Mutating a nanobody against ATP synthase subunit delta

This site on ATP synthase subunit delta from Eubacteriales mixes hydrophobic side chains with acidic ones, across helices and loops. A binder has to cover the greasy surface while leaving the charged groups either water or a hydrogen-bonding partner.

Target sequence: MTAKTYGMSIHSLAKEEGLEEEILSELSYVSKLFDEHPDYVKILDSPQIDRGELMTVLNEDFSGKIGRYTLNFLKLLSERHMVHHLQDSFKEYERLYNVEKNIKLVDVTTARPLKEELKNRLREKLENKLGGRIVIKEHIDKSCIGGIVIESEERRIDADIKTELDKIKRALTE

Starting nanobody: QVQLQESGGGLVQAGGSLRLSCAASGNNSISYLMGWYRQAPGKEREFVAAIVGPDVTYYADSVKGRFTISRDNAKNTVYLQMNSLKPEDTAVYYCASGIASYWGQGTQVTVSS

The predicted pose of the binder on its target:
């Protein structure tokens, strides 16, 4: 069973229970903690720790901080020695959440941070053209010649969007 | 909420030994998972050792065979016995409860050559 399958499964449960936002927030919190503490992940995945000890650690560390379904999800991953896949499961959950809420992620790579005014104008133009809510994910690459690269996971980008992107690119390069 | 206090740090010659203590206070016992971390100047904090329950232990490769983590639940305390100390062990050592939810202020260990 893949990390994506686990992400799909907890997203499906969250949708059935009406807890999509809560579980998104909880998985994000846990994912960040695991990123910051890779040694903890190795301990949880270790064959030296038995099931009773795993449950005790997870209950102590997360009870009262995350809901029952998220905690049970961590326990499931731990029992299968798949805690190191939590990040990918969260990414799939987040992808499914964004699709359902009509949220479109747009990756924007620039040599320098976008000024907030320009970022807001870009968001507005994209929302008017694509519909839904646009979340800009900004990437800084100082080697970016020509100023801006804009990429969407949405496969439908019409000519009007490309024309607006050209106008914005001119504004950023001056 | 667990409050942690490290002690036992100091200056020691290479090849020497120190014993660090971490006492928990407040309304709660020490966690089932307790750990030691260290941070040298200009470096990221790194894992040193962990203990799960009474006797399951984990060590960073750099300290394995030289350091021993242990616990005394009656005293609500975790220990780090550090033997055969090297200058590269110089750091502030932090005790952590659970997934680093609570850290002490740290205790300085300085190993001179």

All structures and outcomes here are computed, not measured, with each effect judged by comparing modelled interfaces. Numbering is sequential along each chain and follows no antibody scheme.

At the start, the nanobody's CDR1 loop sets Leu33 against target Tyr40, Ile43 and Val57. CDR2 reaches the target loop around Ile49, CDR3 lies near target His37, and framework residues Tyr37 and Phe47 meet target Asp39. Each variant is compared with the parent sequence, the best design so far, and its mutations carry forward only where stated.

1. Isoleucine 99 to arginine and alanine 100 to aspartate, both in CDR3, give a large predicted loss. Ile99 rests against target Leu33, Phe34, His37, Tyr40 and Asp61, whereas Arg99 holds only Asp61. Asp100 merely grazes target His37, and binder Ser101 loses its hydrogen bond to target Lys65. Either new charge could be responsible.

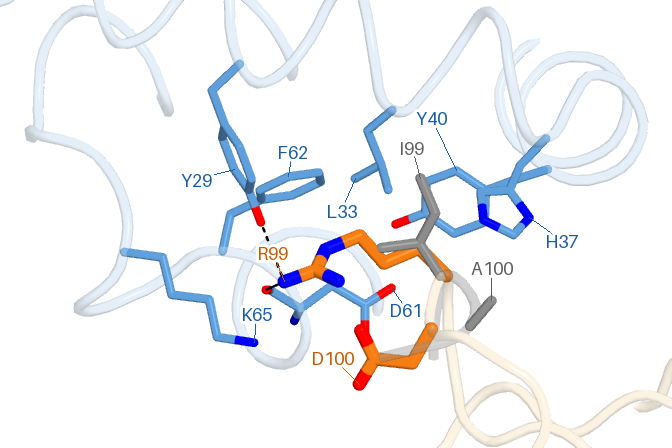
Isoleucine 99 to arginine and alanine 100 to aspartate near target His37, Tyr40 and Asp61, with old side chains gray, new ones orange and target residues blue. These views use one predicted model apiece and draw its polar contacts as dashes; a bond that most other predictions lack is treated as absent in the text.

2. Tyrosine 32 to arginine, in CDR1, leaves predicted binding about the same. Arginine keeps the contacts with target Glu53, Thr56 and Glu60, reaches Val57 and forms a salt bridge with Glu53. The cost of taking water from both charges may offset their attraction.

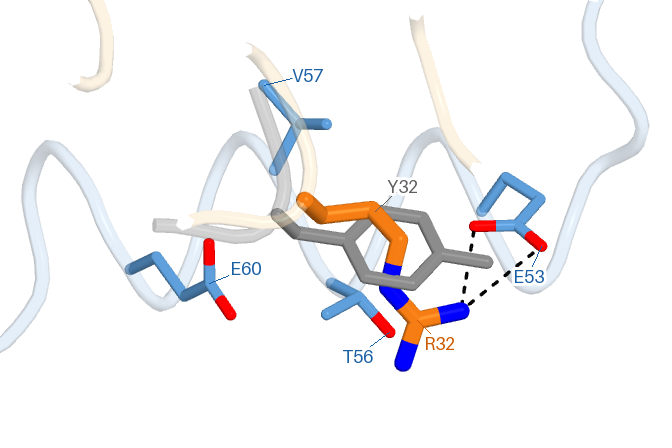
Tyrosine 32 to arginine, with target Glu53, Thr56, Val57 and Glu60.

3. Aspartate 55 to glycine and valine 56 to aspartate, in CDR2, make a better predicted binder, which becomes the parent sequence. Position 55 has no stable target contact before or after. Val56 only brushes the target, but Asp56 lies against target Ile49 and hydrogen-bonds to the backbone of Asp50. This anchor may outweigh the hydrogen bonds lost from binder Tyr58 to target Ser46 and from binder Ile99 to target Asp61, although the glycine could also contribute.

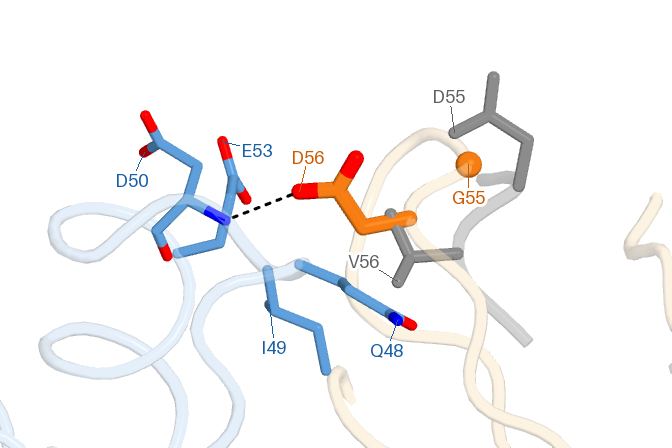
Aspartate 55 to glycine and valine 56 to aspartate, with target Gln48, Ile49, Asp50 and Glu53.

4. Glycine 98 to serine, in CDR3, makes little predicted difference. Serine turns a marginal contact with target Asp61 into a hydrogen bond. Meanwhile binder Ile99 trades target Phe34 and His37 for Phe62, so the changes may cancel.

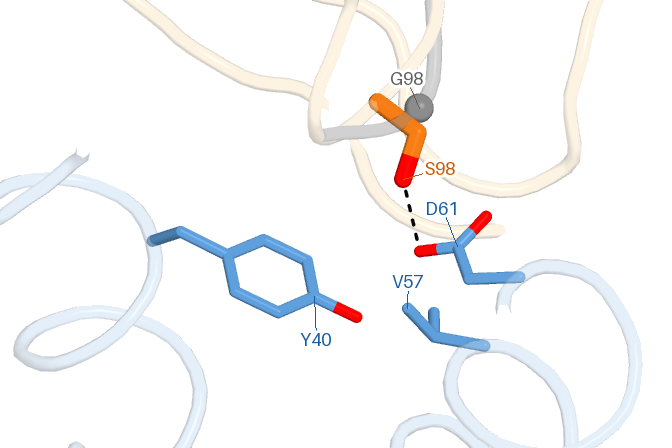
Glycine 98 to serine, with target Tyr40, Val57 and Asp61.

5. With proline 54 to tyrosine, in CDR2, the modelled interaction holds steady. Proline hardly reaches target Glu53, while tyrosine leans on it and adds a backbone hydrogen bond. Binder Tyr32 also gains target Val57, yet these extra contacts bring no evident benefit.

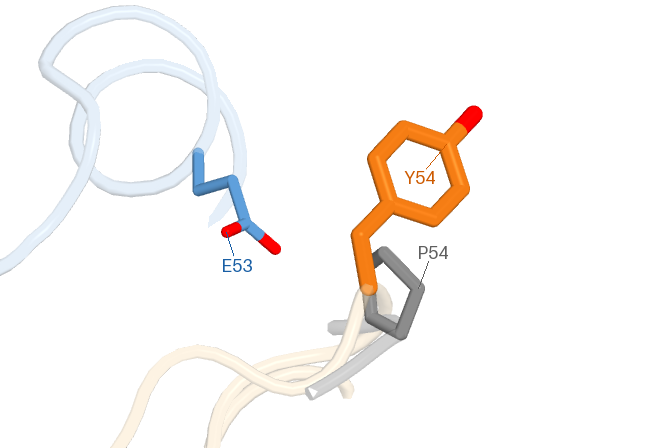
Proline 54 to tyrosine, beside target Glu53.

6. Serine 31 to lysine in CDR1, with valine 52 to proline in CDR2, is expected to hurt. Where serine skims target Glu60, lysine forms a salt bridge with Asp61 but approaches the target's positive Lys65. Pro52 keeps target Ile49 and exchanges Glu53 for Ile43, and binder Tyr32 loses a hydrogen bond to Glu53. Charge repulsion and proline's constrained backbone are both plausible causes.

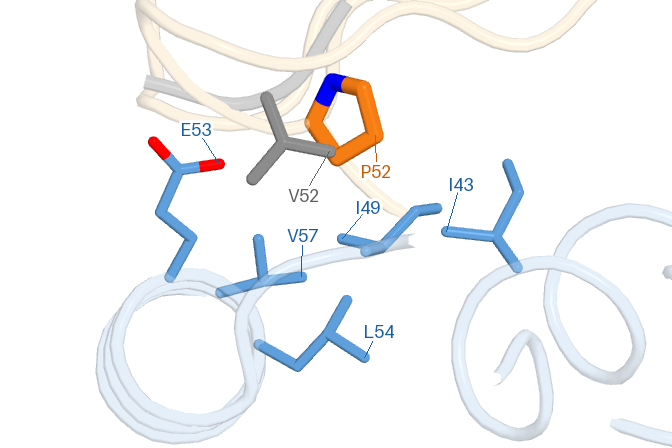
Valine 52 to proline, with target Ile43, Ile49 and Glu53.

7. Isoleucine 99 to serine weakens predicted binding. The smaller CDR3 residue retains target Leu33 and Tyr40 but gives up Phe34 and His37. Its new backbone hydrogen bond to target Asp61 apparently does not compensate, nor does the contact that binder Ala100 gains with His37.

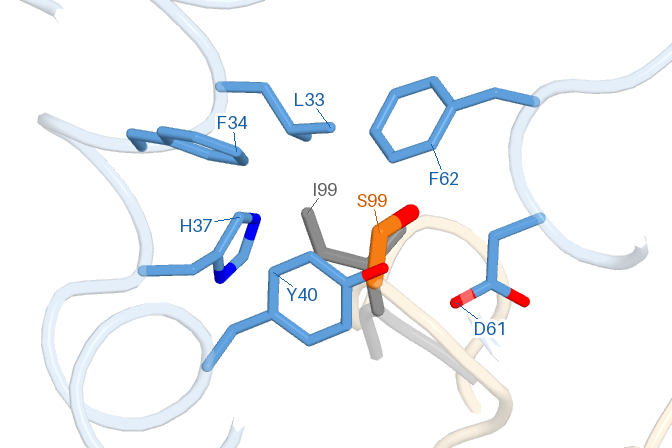
Isoleucine 99 to serine, with target Leu33, Phe34, His37 and Tyr40.

8. Proline 54 to glycine brings a predicted gain and joins the parent sequence. The Gly54 backbone hydrogen-bonds to target Glu53, which proline scarcely meets, and binder Tyr32 and Val52 both settle against target Val57. Tyrosine at position 54 also makes a backbone bond to Glu53, without benefit, so glycine's small size or flexibility may be what lets CDR2 fit better.

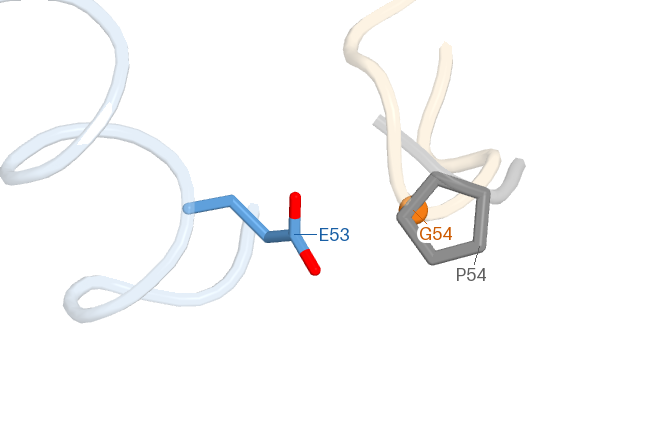
Proline 54 to glycine, beside target Glu53.

9. Alanine 50 to glutamate, in CDR2, makes the modelled interaction much weaker. Both residues touch target Ile43, but glutamate brings its negative charge close to target Asp39. Binder Phe47 also loses Ile43, and binder Val52 loses target Val57. Repulsion and crowding are the likely explanation.

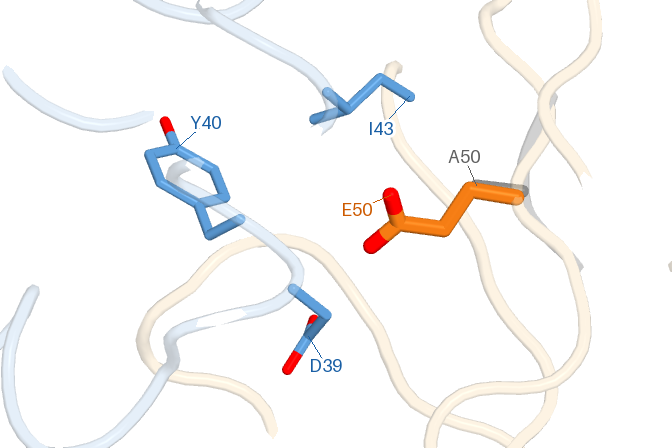
Alanine 50 to glutamate, with target Asp39, Tyr40 and Ile43.

10. Glycine 54 to alanine and glycine 98 to proline together are predicted to be neutral. Ala54 touches target Glu53 without the backbone hydrogen bond, while Pro98 gains one to target His37. Binder Ile99 swaps target Phe34 for Asp61. A cost in one loop could be masking a benefit in the other.

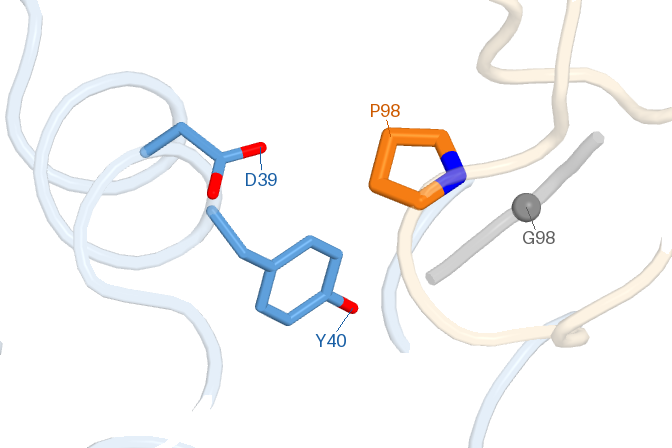
Glycine 98 to proline near target Asp39 and Tyr40, with the old binder laid onto the new pose.

11. Isoleucine 99 to asparagine produces no clear change in predicted binding. Asparagine keeps target Tyr40 and picks up Asp61, while leaving target Leu33, Phe34 and His37. Lost hydrophobic contact alone therefore cannot explain the serine result. Asparagine, being closer to isoleucine in size, may fill the space more adequately.

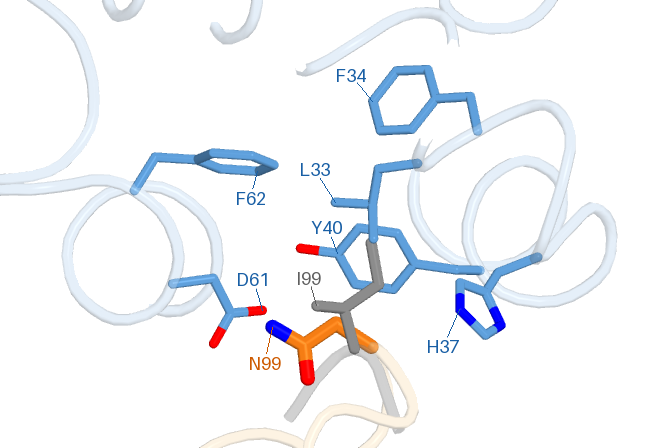
Isoleucine 99 to asparagine, with target Phe34, His37, Tyr40 and Asp61.

12. Tyrosine 58 to aspartate, in CDR2, yields a comparable predicted binder. The ring lies along target Lys42, Ile43 and Ser46, whereas aspartate hydrogen-bonds to Ser46 and contacts Gln48 and Ile49. This part of the target seems to accept either arrangement.

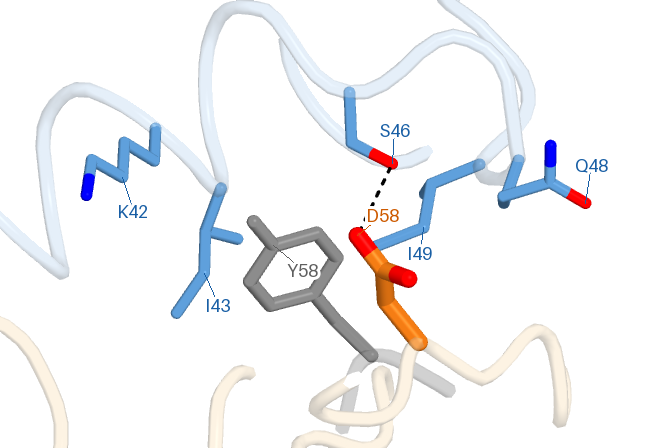
Tyrosine 58 to aspartate, with target Lys42, Ile43, Ser46, Gln48 and Ile49.

13. Valine 52 to tyrosine and aspartate 56 to glutamine, both in CDR2, make a far poorer predicted binder. Tyr52 adds target Ile43 and Leu54 to valine's contacts. Gln56 keeps target Ile49 and Asp50 and adds hydrogen bonds with Gln48 and Glu53. However, binder Tyr58 loses target Lys42 and Ser46. The larger side chains may displace the loop, though the contacts do not explain so large an effect.

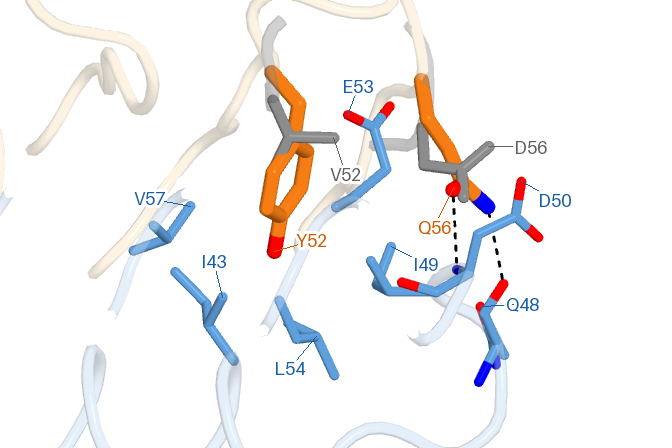
Valine 52 to tyrosine and aspartate 56 to glutamine, with target Ile43, Ile49, Asp50 and Glu53.

14. After serine 31 to arginine and glycine 54 to serine, predicted binding is weaker. Arg31 turns a glancing contact into salt bridges with target Glu60 and Asp61. Ser54 bonds to target Glu53 through its side chain instead of its backbone, and binder Val52 loses target Val57. Neutral variants lose that last contact too, so the cause remains unclear.

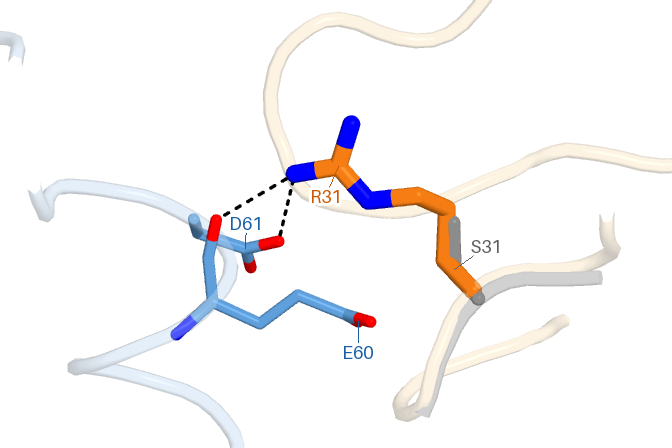
Serine 31 to arginine, with target Glu60 and Asp61.

15. Serine 31 to threonine is expected neither to help nor to hurt. With an added methyl group, this CDR1 residue rests more fully on target Glu60, probably too small a change to matter.

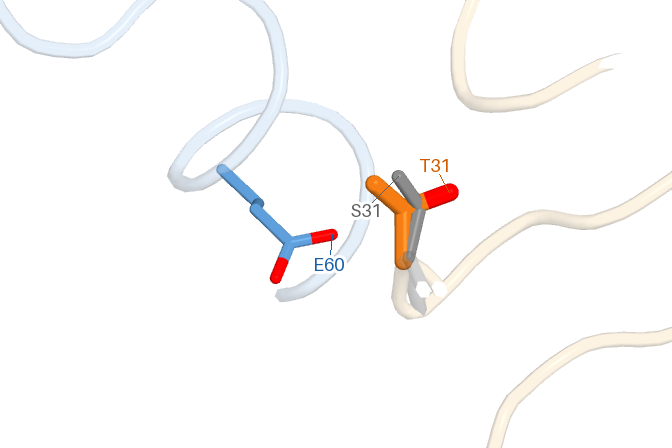
Serine 31 to threonine, beside target Glu60.

16. Leucine 33 to histidine in CDR1 and glycine 54 to lysine in CDR2 cause a large predicted loss. His33 keeps target Tyr40 and Val57 but loses Ile43. Lys54 touches target Glu53 without glycine's hydrogen bond, binder Tyr32 loses its own bond to Glu53, and binder Asp56 comes close to that like charge. A polar ring on a hydrophobic patch, the disturbance around Glu53, or both may be responsible.

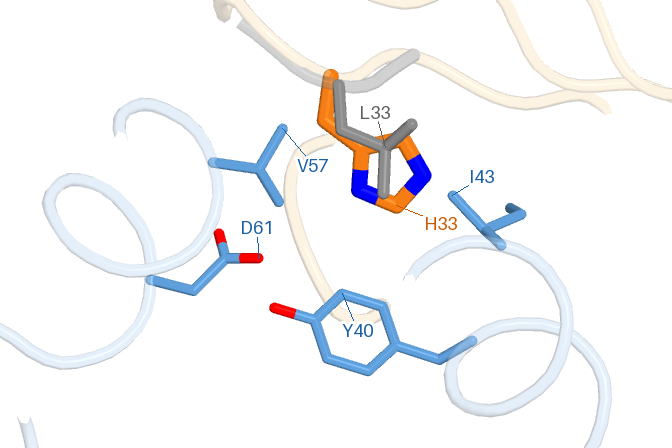
Leucine 33 to histidine, with target Tyr40, Ile43 and Val57.

The best design overall is variant 8, which carries proline 54 to glycine, aspartate 55 to glycine and valine 56 to aspartate. It is a far better predicted binder than the starting nanobody, and its interface is modelled with confidence.

Final sequence: QVQLQESGGGLVQAGGSLRLSCAASGNNSISYLMGWYRQAPGKEREFVAAIVGGGDTYYADSVKGRFTISRDNAKNTVYLQMNSLKPEDTAVYYCASGIASYWGQGTQVTVSS

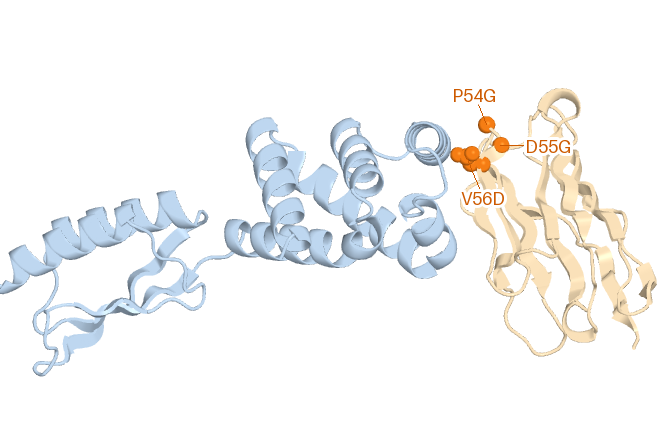
The final complex, with the target pale blue, the binder pale orange and the side chains that differ from the start as orange spheres.

Against this target, the predictions favor compact hydrophobic side chains at binder positions 33, 50 and 52, covering target Tyr40, Ile43, Ile49 and Val57. Around them, binder Tyr32 and Tyr37 offer hydrogen bonds to target Glu53 and Asp39, and binder Phe47 adds aromatic packing. In CDR2, they favor glycine at 54 beside target Glu53, followed by the Gly55 and Asp56 pair, whose aspartate binds the target's loop backbone. Binder position 58 accepts tyrosine or aspartate, and position 99 accepts isoleucine or asparagine more readily than serine.

The predictions argue against glutamate at binder position 50, near target Asp39. On the evidence of paired mutations only, they also disfavor charges at 99 and 100, extra bulk at 52 and 56, and histidine at 33 with lysine at 54. Although the site is acidic, no variant that adds a positive residue gives a predicted gain, even when a salt bridge forms.